The target is a nucleotidyltransferase domain-containing protein from Catalinimonas: MKIHNNIPQQVKEAVLALDSEAEVVLFGSQARGDSHEESDWDFLIISDKLAQKEEKRRLRSVLLDMELQDEVIISQIVMTPNEWKRSTGMPLYEEITNEGQWV

The starting binder is a nanobody, numbered sequentially along its chain: QVQLQESGGGLVQAGGSLRLSCAASAADFGASGMGWYRQAPGKERAAAAAAGLGGRTSAADSVKGRFTISRDNAKNTVYLQMNSLKPEDTAVYYCAAKFLGGGGREYWGQGTQVTVSS

Co-folded model of the target and the binder:
Amino acid sequence: MKIHNNIPQQVKEAVLALDSEAEVVLFGSQARGDSHEESDWDFLIISDKLAQKEEKRRLRSVLLDMELQDEVIISQIVMTPNEWKRSTGMPLYEEITNEGQWV
Amino acid sequence: QVQLQESGGGLVQAGGSLRLSCAASAADFGASGMGWYRQAPGKERAAAAAAGLGGRTSAADSVKGRFTISRDNAKNTVYLQMNSLKPEDTAVYYCAAKFLGGGGREYWGQGTQVTVSS
């Protein structure tokens, strides 16, 4: 069983390599600190570029390589800045604001 | 467009306390990283305290135990409670913010003067 150090940092580096202006937020149990060994690593990624269909596919491919290499599950939600702004008041927005961690 | 308004500065004797406020005009204030920076005479601006997502806060070593940052998202306001003030805390204090989804843009207030007399 591998020690899963630096997953947030690795994801941040991979995302920024595709879009240097992207923002990455860890949320869910890994951000709260109540995760267990098989918990997903949940990320919100805010980027106009990576929200586009081809770029989103490219991002997923890079994250899949990480999942296979480190034997983890990385779950991502990609939004444009405008989509994020419109999410005010929805459950995801509250989850991010109450427990998220800017990576 | 985000605007930040600091208040609460002033003159205080050493050992005293002061509470700074920074009101933001943004509707989704909870999705922000906010902080207080200070610039003492003849020195460069330095971070004093920060409040991030999820209730996370931090403070510079020089003010730990004396300064406490807090936020009230319902009022779009962040506070800096400054206790046990020393003359070396004399500075212009600036509020700064970065909003999630803002493309990395930083917003700064105009600053409020804090003067601590011996």

All structures and binding outcomes here are computed predictions, and none has been measured in an assay.

## Candidate 1

S32->R + G33->W + G104->D replaces three small binder residues. S32 and G33 in CDR1 graze the target's W102, and G104 in CDR3 grazes its E23. The variant is predicted to reduce affinity sharply, so the starting design remains the parent sequence. No reliable pose emerges. Bulk beside W102 or an acid near E23 could each be responsible.

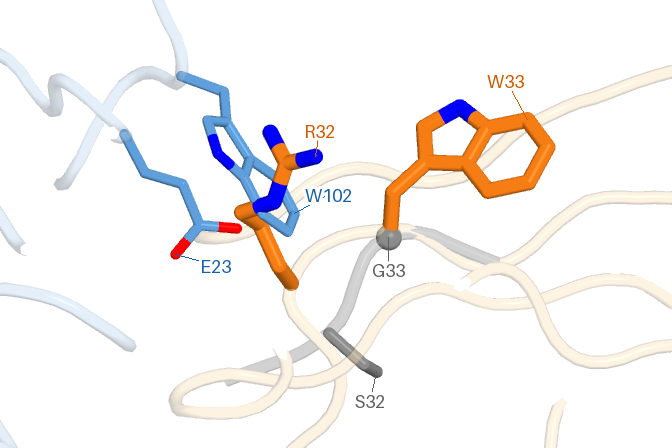
S32->R and G33->W are overlaid on the parent pose near target E23 and W102, with old side chains gray, new ones orange and target residues blue. Dashes in these pictures mark polar contacts in a single prediction; a bond that most other predictions lack is treated as absent in the text.

## Candidate 2

S32->A + K98->R trims the serine and enlarges the CDR3 lysine that rests against target W102. The predicted effect on binding is unfavorable, and the pair is dropped. The complex is too uncertain to assign contacts. Arginine keeps the charge, but its broad guanidinium may fit the site less well.

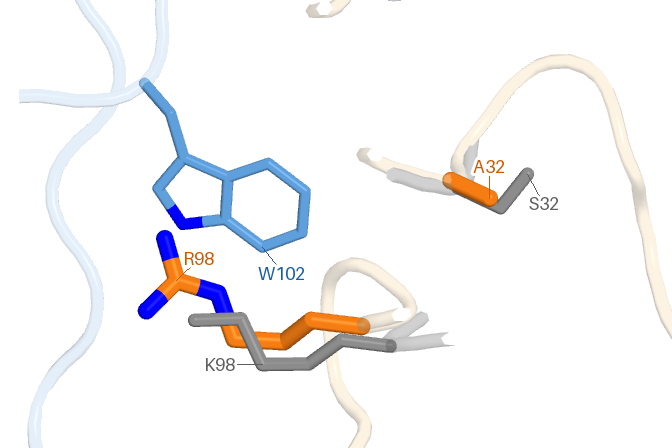
K98->R and S32->A are shown with target W102.

## Candidate 3

G30->N + S32->P alters CDR1 where it lightly touches target T97 and W102, respectively. Swapped into the parent sequence, the pair impairs predicted binding and is set aside. The binder has no dependable placement. Proline restricts the backbone and removes an amide hydrogen, so it may reshape the loop.

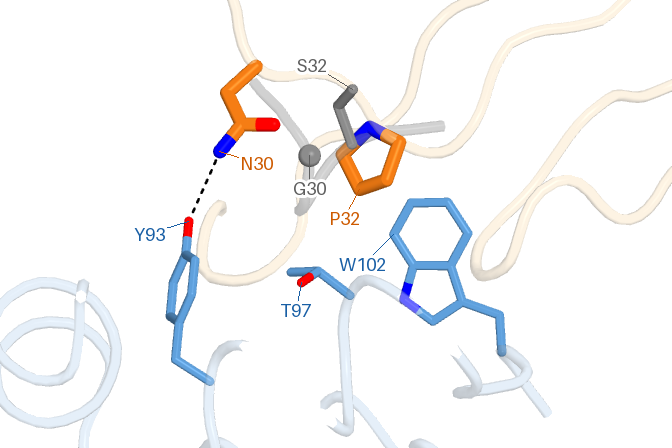
S32->P and G30->N are shown near target Y93, T97 and W102.

## Candidate 4

S32->Y + G54->T changes the serine beside target W102 and a CDR2 glycine that makes a backbone-to-backbone hydrogen bond with target T97. Modelling suggests much poorer binding, and neither substitution is kept. No convincing pose forms. A branched threonine could obstruct that close backbone approach, though the tyrosine may also contribute.

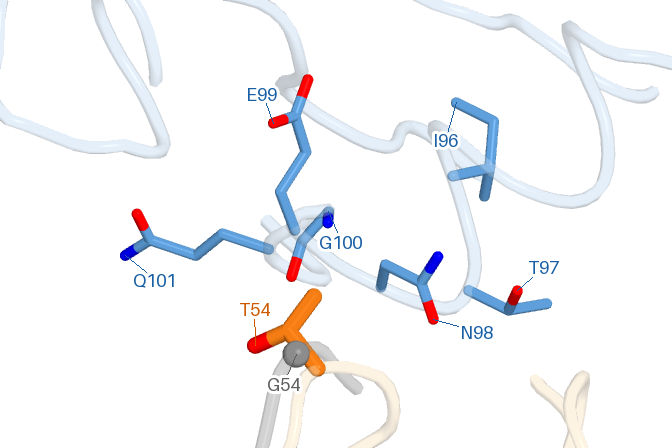
G54->T is overlaid on the parent pose beside target residues I96 through Q101.

## Candidate 5

G30->D + K98->V replaces the glycine near target T97 and the lysine lying against target W102. Given this pair, the model expects greatly diminished binding, so the parent sequence stands. The contacts are unresolved. Valine lacks lysine's reach toward the indole, and both substitutions make the binder more negative against an acidic surface.

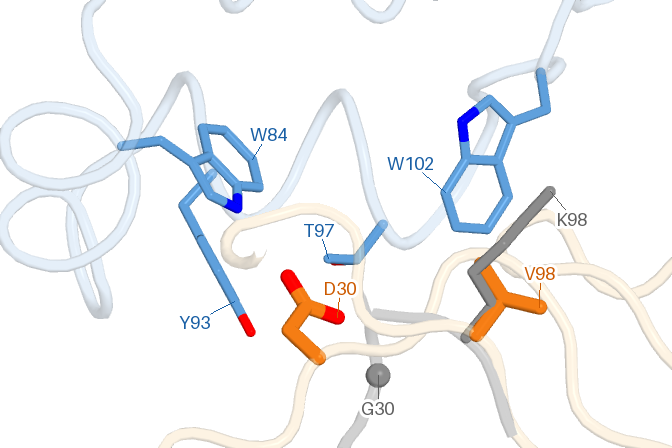
K98->V and G30->D are overlaid on the parent pose near target W84, Y93, T97 and W102.

## Candidate 6

G33->F + K98->I + G103->K involves two binder neighbors of target W102 and a CDR3 glycine that brushes target E23. Together they lower predicted affinity substantially and are discarded. No trustworthy pose results. Hydrophobic groups might seem suited to a tryptophan, but phenylalanine may crowd it, while branched isoleucine may not reproduce the lysine's packing.

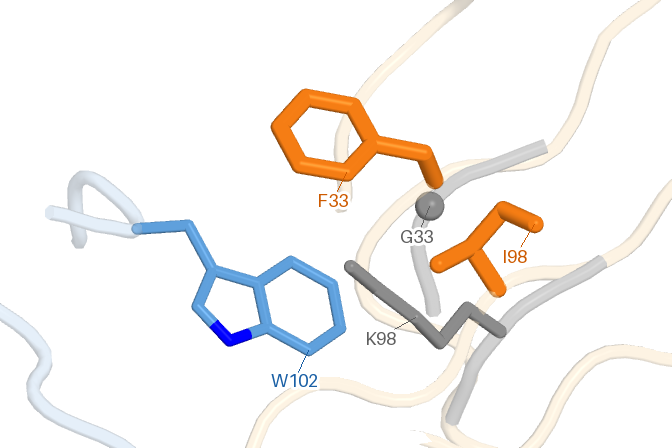
G33->F and K98->I are overlaid on the parent pose beside target W102.

## Candidate 7

F29->M + G101->Y changes a CDR1 residue with no persistent target contact and a CDR3 glycine whose backbone hydrogen-bonds to target E23. The variant is predicted to be strongly affinity-reducing and is not retained. Its placement is uncertain. Tyrosine could disturb a turn that needs glycine, or losing F29 could loosen CDR1 from within.

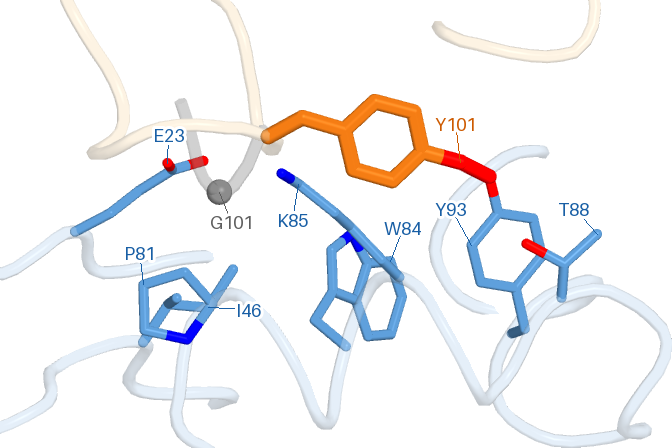
G101->Y is shown among target E23, I46, P81, W84, K85, T88 and Y93.

## Candidate 8

S32->Y + L53->W + L100->M changes the serine near target W102 and two interface leucines. L53 in CDR2 contacts target V25, G100 and W102. L100 in CDR3 nestles among target E23, V25, I46, W84 and W102, and its backbone hydrogen-bonds to W84.

The computed effect is highly unfavorable, and the parent sequence is unchanged. With no credible pose, I can only infer that two added aromatics overfill the space around W102, or that flexible methionine fills the hydrophobic patch less well.

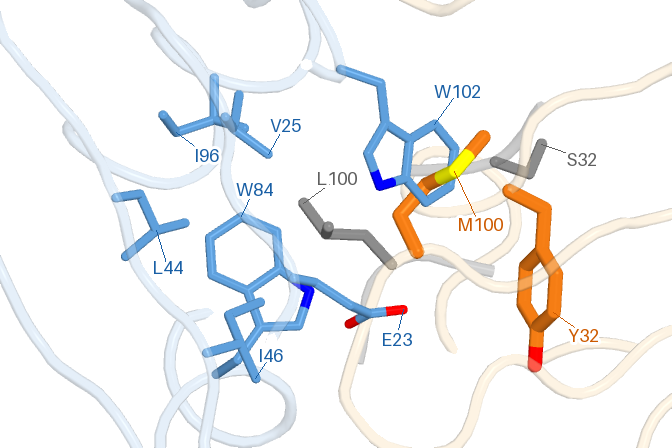
L100->M and S32->Y are overlaid on the parent pose near target V25, I46, W84 and W102.

## Candidate 9

F99->L + L100->I + G101->V rewrites a stretch of CDR3. F99 skims target E23 and W102, L100 occupies the hydrophobic patch, and G101 bonds to E23. In the parent sequence, these substitutions severely impair predicted binding and are rejected. The binder finds no secure position. Consecutive beta-branched residues may distort the loop even though it stays hydrophobic.

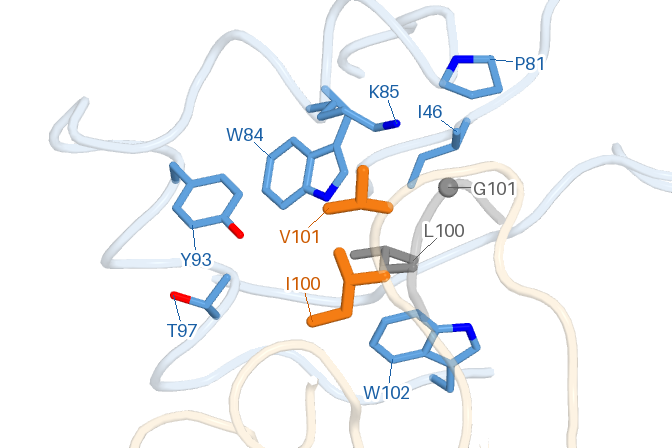
L100->I and G101->V are shown near target I46, P81, W84 and W102.

## Candidate 10

D28->F + S32->G replaces a CDR1 aspartate at the fringe of target T88 and Y93, and removes the side chain beside target W102. The calculation suggests poorer binding, so neither is carried forward. No clear pose supports stacking between phenylalanine and Y93. That edge may prefer a polar partner, or glycine may loosen the loop.

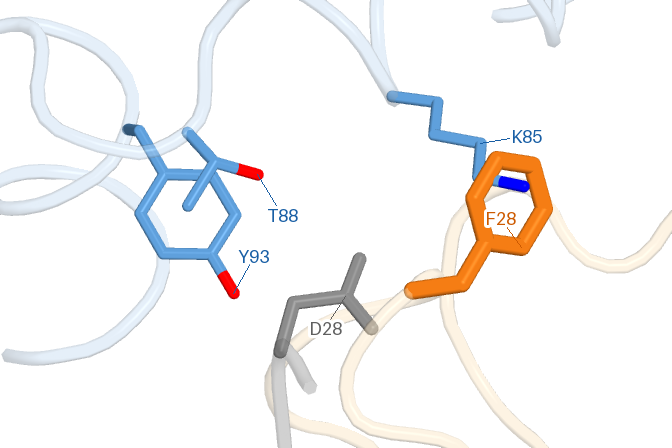
D28->F is overlaid on the parent pose near target K85, T88 and Y93.

## Candidate 11

R56->N + F99->I + G101->W changes two CDR3 residues near target E23 and an arginine in CDR2. That arginine hydrogen-bonds to the backbone of target A31, E99 and G100 and lies against Q101. The model expects far weaker binding, and the parent sequence stays. The contacts cannot be read, but asparagine is probably too short to span that network, and position 101 again loses its glycine.

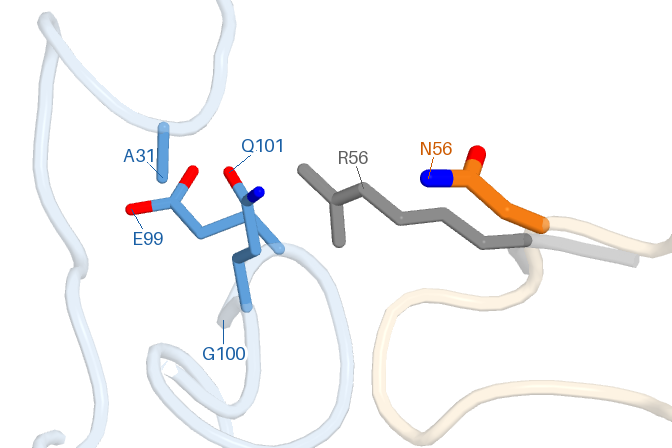
R56->N is overlaid on the parent pose with target A31, E99, G100 and Q101.

## Candidate 12

G101->R + G102->N replaces the binder glycine bonded to target E23 and its neighbor, which only grazes that residue. The pair lowers predicted affinity steeply and is dropped. No well-defined complex appears, despite a positive charge offered to the glutamate. Aromatic, branched and now basic residues at 101 have all accompanied large losses, which suggests a backbone requirement, although none is tested alone.

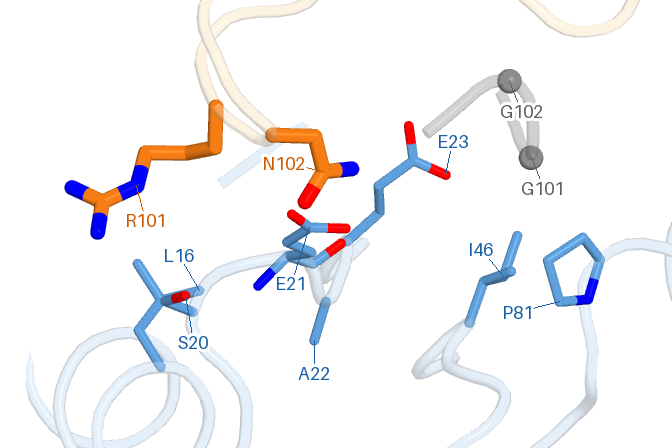
G101->R and G102->N are overlaid on the parent pose near target S20, E21, A22 and E23.

## Candidate 13

G30->V + S32->Y + L100->E changes the light CDR1 contacts with target T97 and W102, along with the leucine in the hydrophobic patch. The variant is predicted to reduce affinity and is not kept. Its pose is unreliable. Burying a carboxylate near target E23 should be costly, but the contacts do not explain why this loss is milder than those involving methionine or isoleucine at 100.

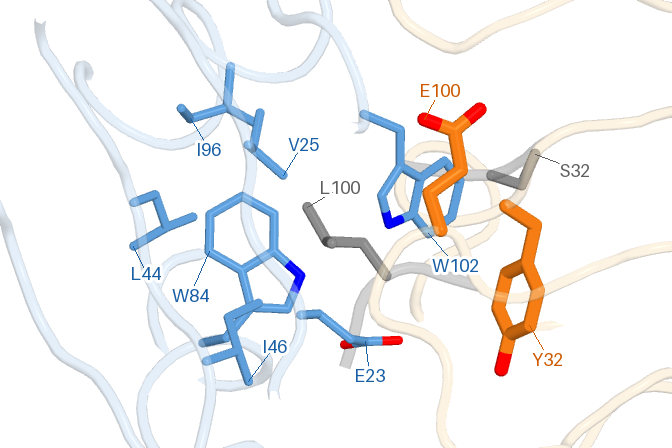
L100->E and S32->Y are overlaid on the parent pose near target E23, V25, I46, W84 and W102.

## Candidate 14

G30->R + E106->L replaces the glycine that brushes target T97 and a CDR3 glutamate with no lasting target contact. The predicted effect is strongly favorable, and this becomes the parent sequence.

R30 forms a salt bridge with target E94, hydrogen-bonds to T97 and N98, and packs against T97. L106 remains off the interface. Binder G102 and G103 gain backbone hydrogen bonds to target E23, while L100 stops packing against it.

Arginine plausibly offers the reach and positive charge that asparagine, aspartate and valine lack for this helix. Removing E106 could also help, by easing repulsion or shifting CDR3, so the credit cannot be divided.

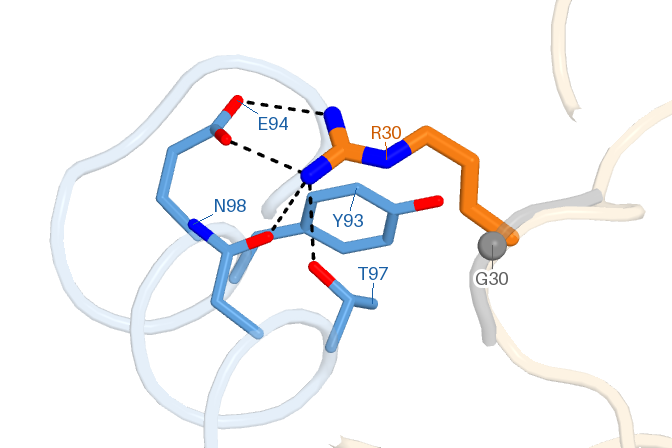
G30->R is shown with target Y93, E94, T97 and N98.

## Candidate 15

G54->N + R56->W + K98->I replaces the binder's backbone partner for target T97, the arginine bonded to the target backbone, and the lysine against W102. Introduced into the new parent sequence, they badly impair predicted binding and are discarded. No stable placement is found. Tryptophan cannot match arginine's spread of hydrogen-bond donors, and the other substitutions probably disturb established contacts too.

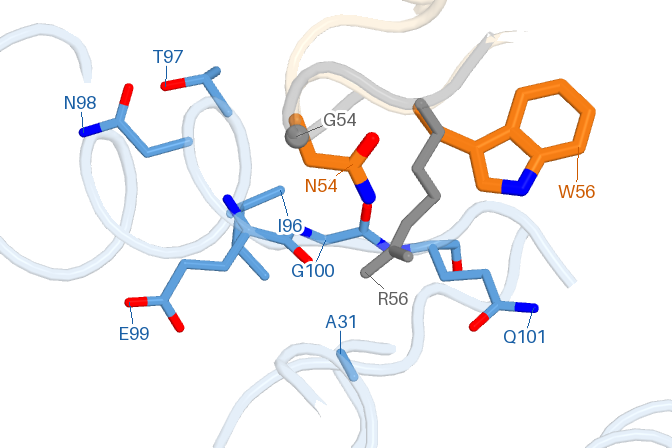
R56->W and G54->N are overlaid on the parent pose near target A31 and I96 through Q101.

## Candidate 16

D28->E + S32->A + F99->W starts from a parent sequence in which D28 now hydrogen-bonds to target Y93 and packs against it. S32 still grazes target W102, and F99 grazes E23 and W102. Modelling suggests better binding, and all three are carried forward.

E28 keeps the hydrogen bond but not the packing, A32 has no steady contact, and W99 remains peripheral. Binder L100 regains its packing against target E23, while L53 loses contact with target G100 and binder G102 loses its bond to E23. These shifts do not clearly explain the gain. The tolerance of S32->A here points toward K98->R as the problem in candidate 2, although the background differs.

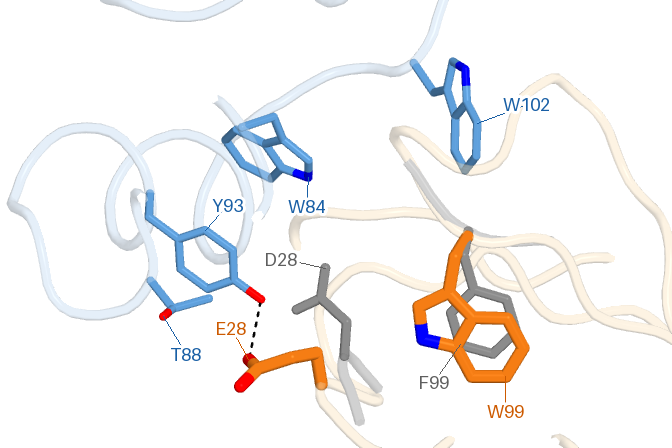
D28->E and F99->W are shown near target W84, T88, Y93 and W102.

## The design and its target

The best design carries D28->E + G30->R + S32->A + F99->W + E106->L. It is predicted to bind far better than the starting nanobody, with moderate confidence in the interface.

Its sequence is: QVQLQESGGGLVQAGGSLRLSCAASAAEFRAAGMGWYRQAPGKERAAAAAAGLGGRTSAADSVKGRFTISRDNAKNTVYLQMNSLKPEDTAVYYCAAKWLGGGGRLYWGQGTQVTVSS

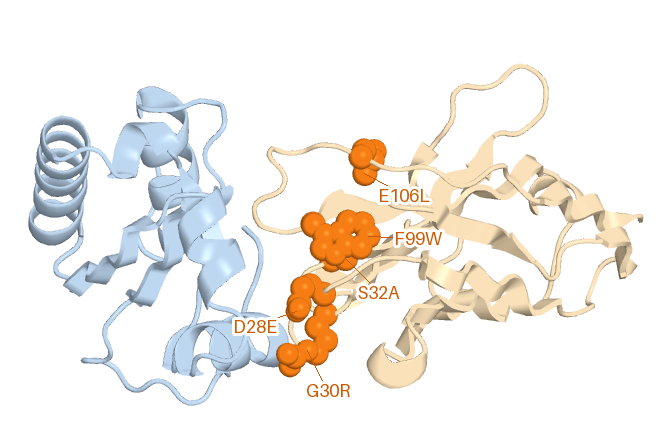
The whole final complex shows the target in pale blue and the binder in pale orange, with side chains that differ from the start as orange spheres.

The predictions favor leucine at binder position 100, filling the patch around target V25, I46, W84 and W102, with L53 and the long side chain of K98 also against W102. Around that core, they favor arginine at 30 to reach target E94 and T97, arginine at 56 to bond to the backbone of target A31, E99 and G100, and an acid at 28 for target Y93. Glycine appears to suit the backbone contacts, at 54 for target T97 and at 101 and 103 for target E23.

They disfavor bulk at binder positions 32 and 33, replacing those glycines, shortening R56 or K98, and even conservative changes to L100. Because every candidate combines substitutions, each of these preferences remains an inference.